User: The target is a DUF6692 family protein from an unclassified Methylophaga, possibly just one domain of it.

Target sequence: MFQFSKNLVVLTLALTAAACNNNTAPGNDRSAETAPPPSQSPVTSVEKAINEADRMAIEPSSMTIQDYKQVVGESIDCKFQMTAVGMPILVAKNRTGALKINGKVVELESPGATRSEGIELNMSAGDIHVTVTPLEDEGVQLDKGFSQREANLVFDLKKGRKVGYQGYYLCRS

Starting design, a 71-residue minibinder: SEERLIFFRYDGGRLVIGLPVERDGKDTTKPYFFDDLMAAVADARSDAEKAAALRPFGFDDADAAIVLRRQ

Co-folded model of the target and the binder:
């Protein structure tokens, strides 16, 4: 009874370890093991998120669930996104909203709960004001309990610029 | 006073910029495909030259800065 010793393992050990920082994918596999971990943008105050050198060109960017869950959790009432299947620019739960500028998530608030579909949404924090205005009285029901409407989002930064977005406003029914 | 409000939207997967303009005393929106604006600034070598190239389309410097930041 003899050992079987094919040690091609030595080959892979030495070369891959020298690669440092490595996202080594074995073989021809499309390896999710080497994918970066989900990133999460930091939550800051509006004042810290504003870069004064960029004030005239600041605009919101889309968020992952990892971004906005820090502020509104995973179960949201409403969201706004530029495409029907895209990532949201604005999310809201009860009276709290989340928006991302300059790679930072900021918390917004509204005077009332955001569960009422078809109603204009107004949210603010510091110098930031956001308005979502539905363009349709009737929504289209989606399978996941959201009603979808075409809408405009206006991002207004005091001493900055107003920027508008046409897209989709989705609220739980 | 009146404030200009530039809009972004997608049309068939293409980014469109809506620029407010006045025509015959009415406010209207003139659409531009983002790629066409980028072609118009392709020969410019600085942000100032790019903004100048967008001015004839009706973009003021602030609106041009927002558009050019998306490059």
């Amino acid at each position: 009874m003899f050992q079987f010793s094919k040690n091609l393992v030595v080959l892979t050990l030495a070369l891959t370890a020298a690669a440092c920082n490595n996202n080594t994918a074995p073989g021809n596999d499309r390896s999710a093991e080497t994918a970066p971990p989900p990133s999460q943008s930091p939550v800051t105050s509006v004042e810290k998120a504003i870069n004064e050198a960029d004030r005239m060109a600041i605009e919101p960017s889309s968020m992952t669930i990892q971004d906005y869950k820090q502020v509104v959790g995973e179960s949201i009432d409403c969201k706004f996104q530029m495409t029907a299947v895209g990532m949201p620019i604005l999310v809201a739960k009860n009276r709290t909203g989340a928006l991302k500028i300059n790679g930072k998530v900021v918390e917004l608030e509204s005077p009332g709960a955001t569960r009422s579909e078809g109603i204009e949404l107004n949210m603010s924090a510091g110098d930031i004001h956001v308005t979502v205005t539905p363009l349709e009285d009737e929504g289209v029901q989606l399978d996941k309990g959201f009603s979808q409407r075409e809408a405009n989002l206006v991002f207004d930064l005091k001493k900055g610029r107003k920027v508008g977005y046409q897209g989709y406003y989705l609220c739980r029914s | 006073s009146e404030e200009r409000l530039i809009f972004f939207r997608y049309d068939g997967g293409r980014l469109v910029i809506g620029l407010p303009v006045e025509r015959d005393g009415k406010d209207t929106t003139k659409p531009y495909f983002f790629d066409d604006l980028m072609a118009a600034v392709a020969d410019a070598r600085s942000d100032a030259e790019k903004a100048a190239a967008l001015r004839p389309f009706g973009f003021d410097d602030a609106d041009a800065a927002i558009v050019l930041r998306r490059q």

Where does it sit?

Reply: The binder's first strand pairs with the target strand around G164 and Q166, while its third helix faces target D54, A57, E59 and R161. All structures and binding effects here are a model's predictions, not measurements.

User: Is F8->Y in the binder likely to hurt the interaction?

Reply: Yes, it likely hurts badly. Like phenylalanine, tyrosine rests against target V163 and Y165 and keeps the backbone hydrogen bonds to G164 and Q166. But the pose shifts, and binder I66 leaves target A57. The added hydroxyl may fit this greasy spot poorly.

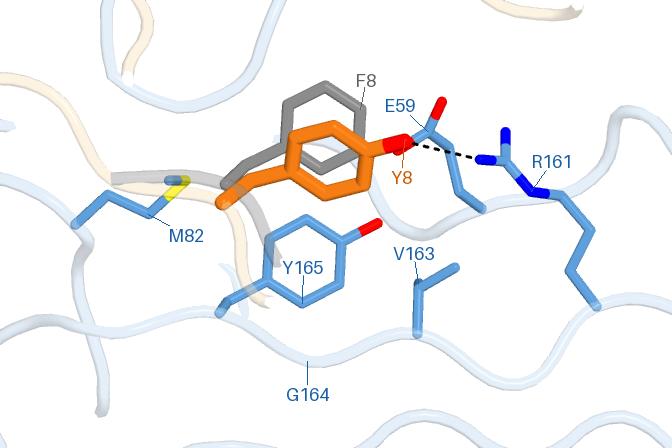
F8->Y near target V163, G164 and Y165, with the old side chain gray, the new one orange and target residues blue. Dashes in these pictures mark polar contacts in a single prediction; the text goes by what most predictions agree on, which may be fewer bonds.

User: Should D63->H bind worse than the baseline, the best design so far?

Reply: Yes, it should bind worse. This third-helix aspartate forms a salt bridge with target R161. Histidine offers a hydrogen bond and packing, which apparently cannot replace the negative charge.

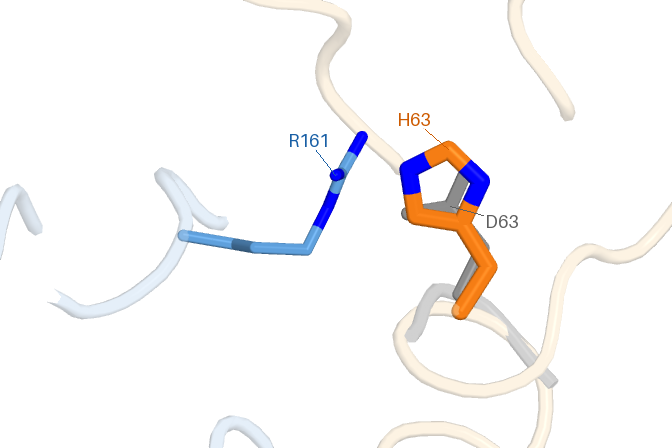
D63->H beside target R161.

User: Does R4->Y/F8->R make a weaker binder?

Reply: Yes, a much weaker one is predicted, with no reliable pose. Binder R4 only grazes target R161 and K162, whereas F8 lies against V163 and Y165. A charge in that hydrophobic spot is the likelier culprit, though neither substitution is tested alone.

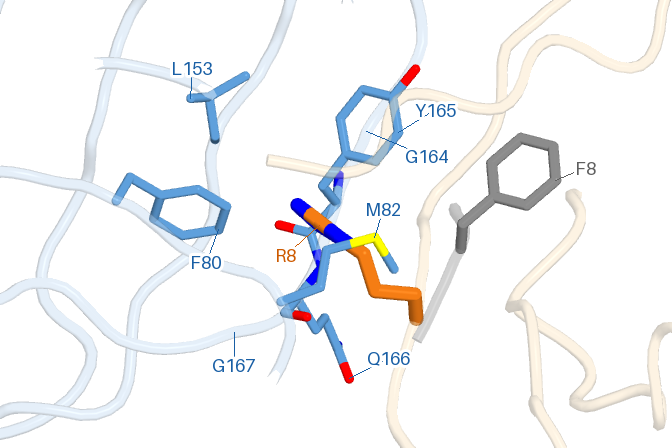
F8->R, laid onto the earlier pose, near target M82, Y165 and Q166.

User: What does Y10->F/R70->N do to affinity?

Reply: It sharply reduces predicted affinity. At the first strand's end, phenylalanine keeps tyrosine's contacts with target M82 and T83. In the third helix, short, neutral asparagine gives up arginine's salt bridge to target E59. That is the visible loss, but the missing hydroxyl may matter too.

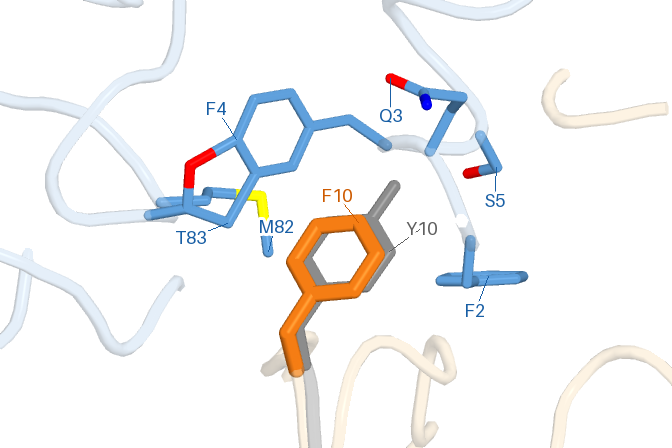
Y10->F near target M82 and T83.

User: Would I6->N/F7->L harm the interaction?

Reply: Yes, it likely does. Asparagine keeps the backbone bond to target G164 and adds a hydrogen bond to R161. Leucine retains G164 and Y165 but misses N152, which the ring reaches. Binder L5 also loses target V154, while A62 gains M56. Thinner packing along the strand may outweigh the gains.

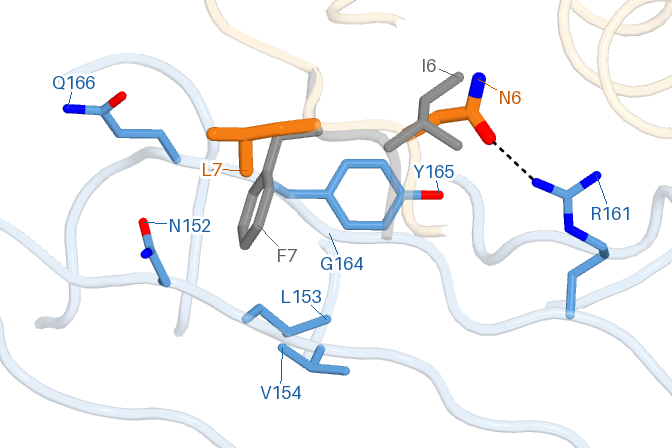
I6->N/F7->L near target N152, R161, G164 and Y165.

User: Should G18->D/D27->L fall below the baseline?

Reply: No, it should bind better, and it becomes the baseline. These positions, in the second and third strands, have no lasting target contact before or after, so the contacts don't explain the gain.

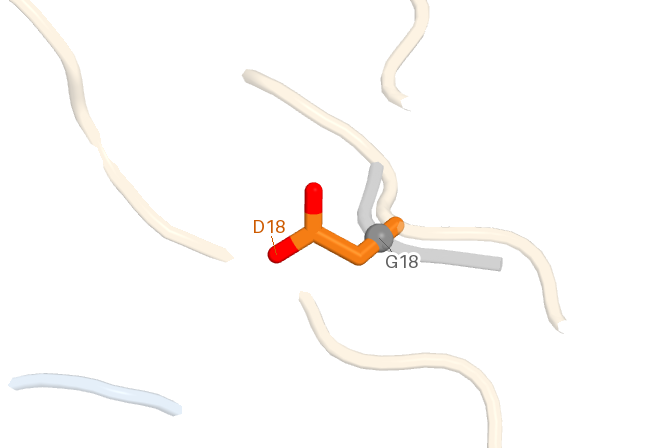
G18->D, with no target residue close enough to draw.

User: Does A62->V/D63->E weaken binding?

Reply: No, predicted binding is stronger, and both substitutions carry forward. Valine puts more hydrocarbon against target M56 and R161, which alanine already touches, and glutamate keeps the R161 salt bridge with a longer reach. Binder F8 and I66 also pick up target E59. A snugger helix is plausible, but neither substitution can take sole credit.

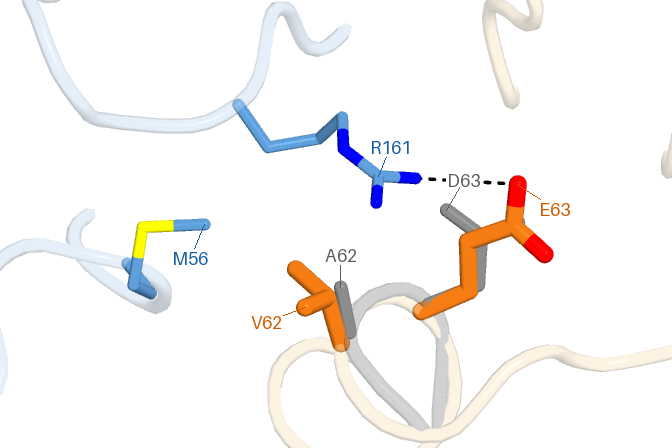
A62->V/D63->E near target M56 and R161, with the old binder laid onto the new pose.

User: How does F8->P/V62->A affect affinity?

Reply: Predicted affinity collapses, and no dependable pose remains. Proline removes the ring lying on target V163 and Y165, and lacks the backbone NH used in strand pairing. It probably matters more than alanine, which earlier designs accommodate beside target M56 and R161.

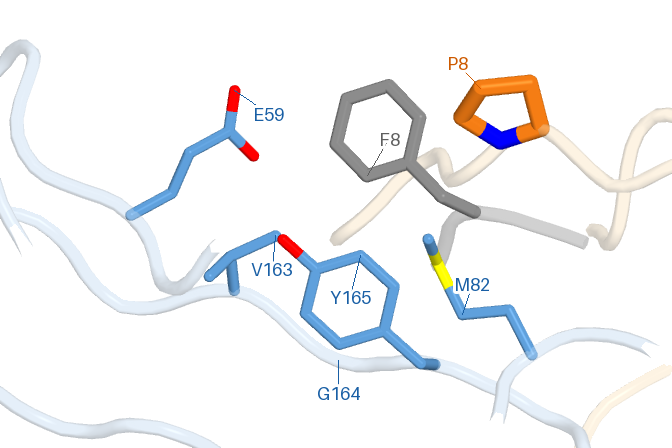
F8->P near target V163, G164 and Y165.

User: Is I6->V likely to hurt?

Reply: Yes, it likely hurts a great deal. The backbone bond to target G164 survives, but binder F8 and I66 lose target E59, and R69 stops packing against D54. Perhaps isoleucine's extra carbon helps position the binder's helix, since the losses lie elsewhere.

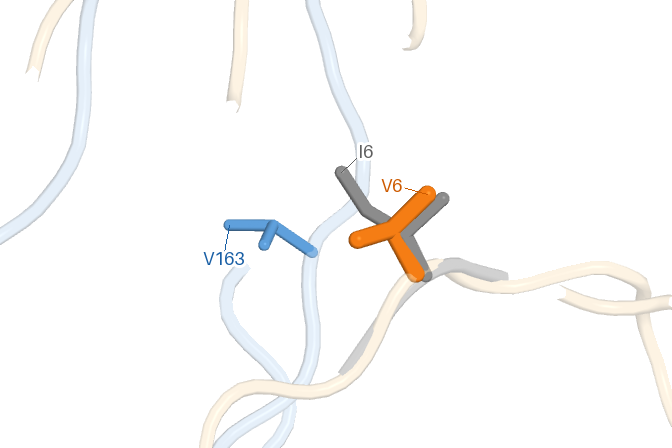
I6->V beside target V163.

User: Should L5->V/R69->M bind less well than the baseline?

Reply: Yes, it should. Valine keeps target K162 and V163 but falls short of V154, which binder F7 now touches. Methionine keeps target A57 but loses arginine's salt bridge to D54. Binder D60 also loses its bridge to target R161, F8 leaves E59 and V62 leaves M56. Either substitution could be responsible.

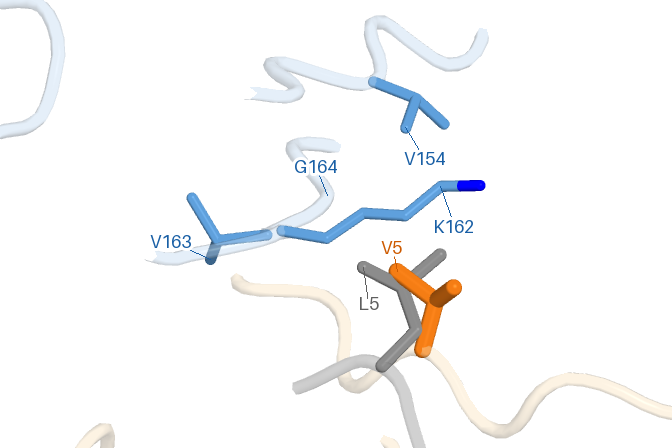
L5->V near target V154, K162 and V163.

User: Does P20->F make the binder weaker?

Reply: No, it is predicted to be stronger and is the new baseline. This second-strand proline has no stable target contact, whereas phenylalanine reaches the target's F4 and L8, plausibly burying more hydrophobic surface. The pose shifts: binder I6 gains a backbone bond to target K162 and contact with V163, and R4 meets R161. Binder L5 gives up target V154, and F8 and I66 give up E59.

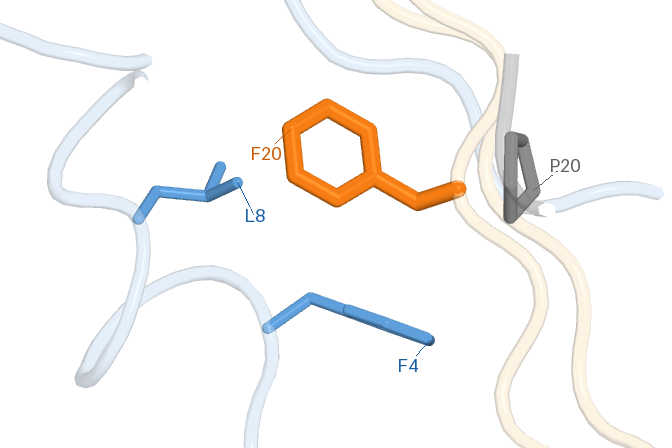
P20->F near target F4 and L8, with the old binder laid onto the new pose.

User: What happens to affinity with R4->Q/R9->H?

Reply: It is predicted to drop steeply. Glutamine removes a like charge near target R161 but also most of the contact, while histidine still touches Q166, as arginine does. The pose moves, costing binder I6 its bond to target K162, V62 its contact with A57 and E63 its packing on R161. Either arginine may help hold the strand in place.

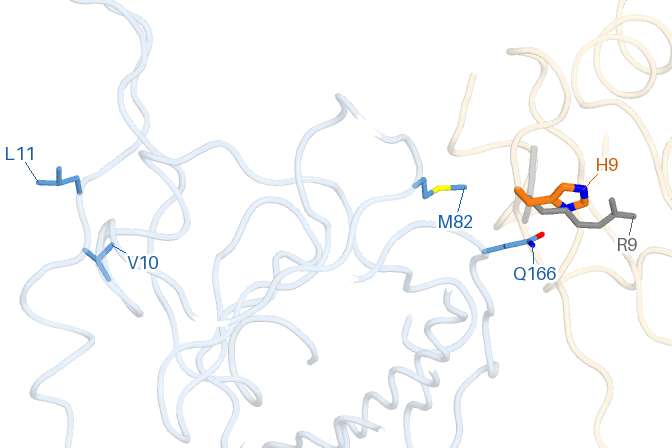
R9->H near target M82 and Q166.

User: Is R4->K/F33->Y likely to damage the interaction?

Reply: No, it probably stays about the same, so the baseline stands. Lysine lies against target R161 much as arginine does. In the third strand, tyrosine loses phenylalanine's contact with target L15, while binder L27 gains target N7.

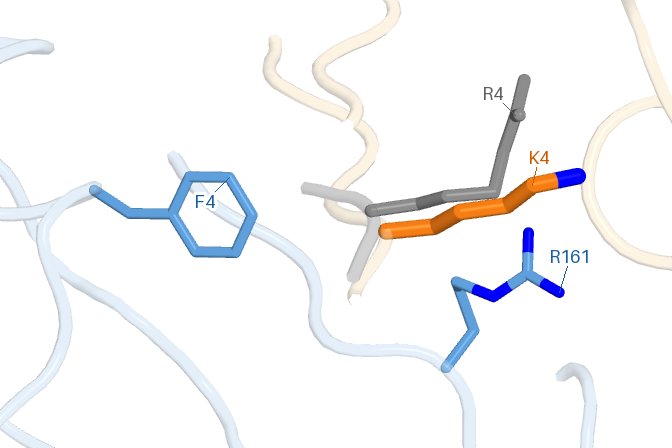
R4->K near target F4 and R161.

User: Should I6->L/F8->I bind worse than the baseline?

Reply: No, it should bind about as well, and the baseline stays. Both positions lose target V163 but keep their backbone bonds, and isoleucine still touches Y165. In this pairing, at least, position 8 seems to need a nonpolar side chain more than a ring.

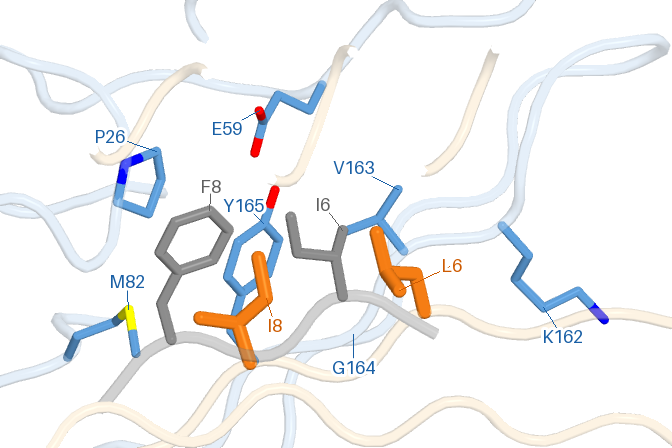
I6->L/F8->I near target K162, V163, G164 and Y165.

User: Does E22->L/F33->L give a weaker binder?

Reply: No, predicted binding is essentially unchanged, and neither is kept. Second-strand E22 only brushes target F4, and F33 touches target L15. Neither leucine holds a contact and the pose shifts, suggesting that both contacts are dispensable.

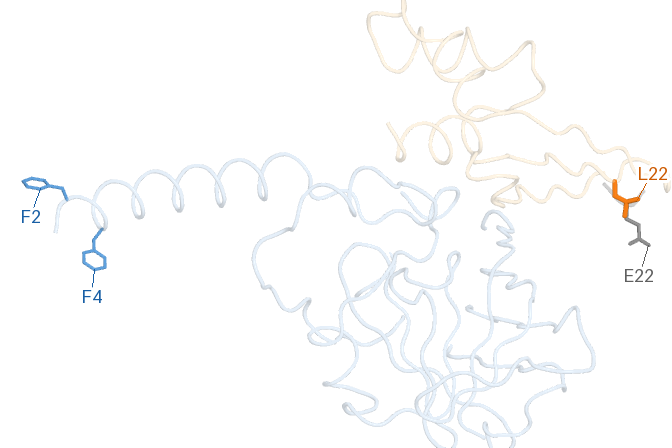
E22->L near target F2 and F4.

User: And what does F7->Y/E63->F do to affinity?

Reply: It greatly lowers predicted affinity. Tyrosine keeps target N152, G164 and Y165 but loses L8 and Q166. Phenylalanine touches target R161 without glutamate's salt bridge. The pose shifts, parting binder R4 from R161 and breaking I6's bond to K162. The lost charge echoes D63->H, though the hydroxyl may contribute.

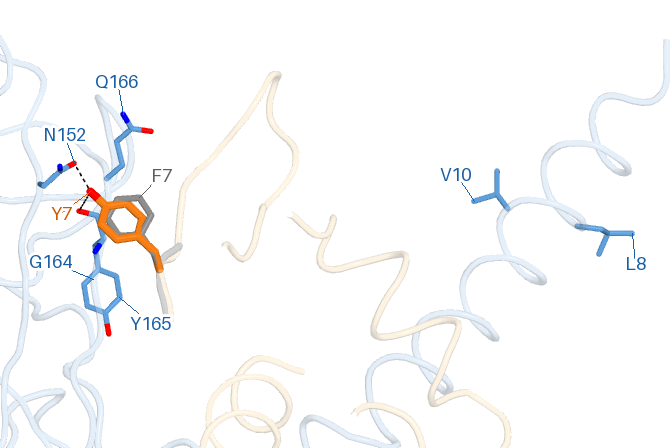
F7->Y near target L8, N152, Y165 and Q166.

User: Which design is best overall?

Reply: The one carrying G18->D/P20->F/D27->L/A62->V/D63->E, predicted to bind far better than the start, with a confidently modelled interface.

Final sequence: SEERLIFFRYDGGRLVIDLFVERDGKLTTKPYFFDDLMAAVADARSDAEKAAALRPFGFDDVEAAIVLRRQ

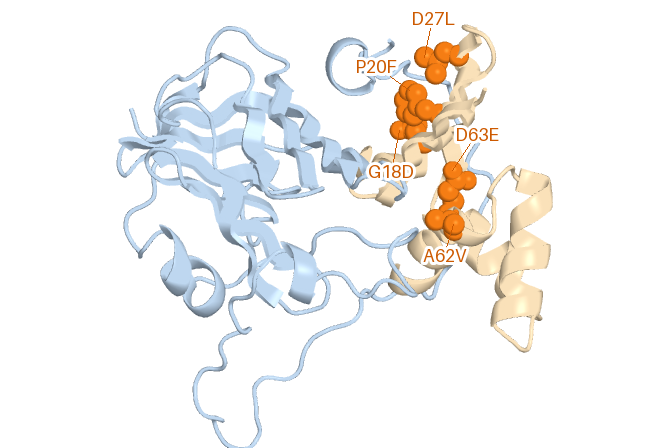
The final complex, with the target pale blue, the binder pale orange and side chains that differ from the start as orange spheres.

User: What does this target want from a binder?

Reply: The predictions favor a strand whose positions 6 and 8 hydrogen-bond through the backbone to target K162, G164 and Q166. They favor nonpolar side chains along it: leucine at 5, phenylalanine at 7, and isoleucine and phenylalanine at 6 and 8, or leucine and isoleucine together. The best design flanks these with a long basic residue at 4, R9 against target Q166 and Y10 against M82 and T83.

Beyond that strand, they favor phenylalanine at 20 for the target's F4 and L8, and an acid at 63 for R161. The helix also does well with V62 against target M56 and A57, R69 near A57 and R70 paired with E59, though these are never varied alone. Binder positions 22 and 33 appear tolerant.

The predictions argue against tyrosine, arginine or proline at 8, valine at 6, and giving up the negative charge at 63.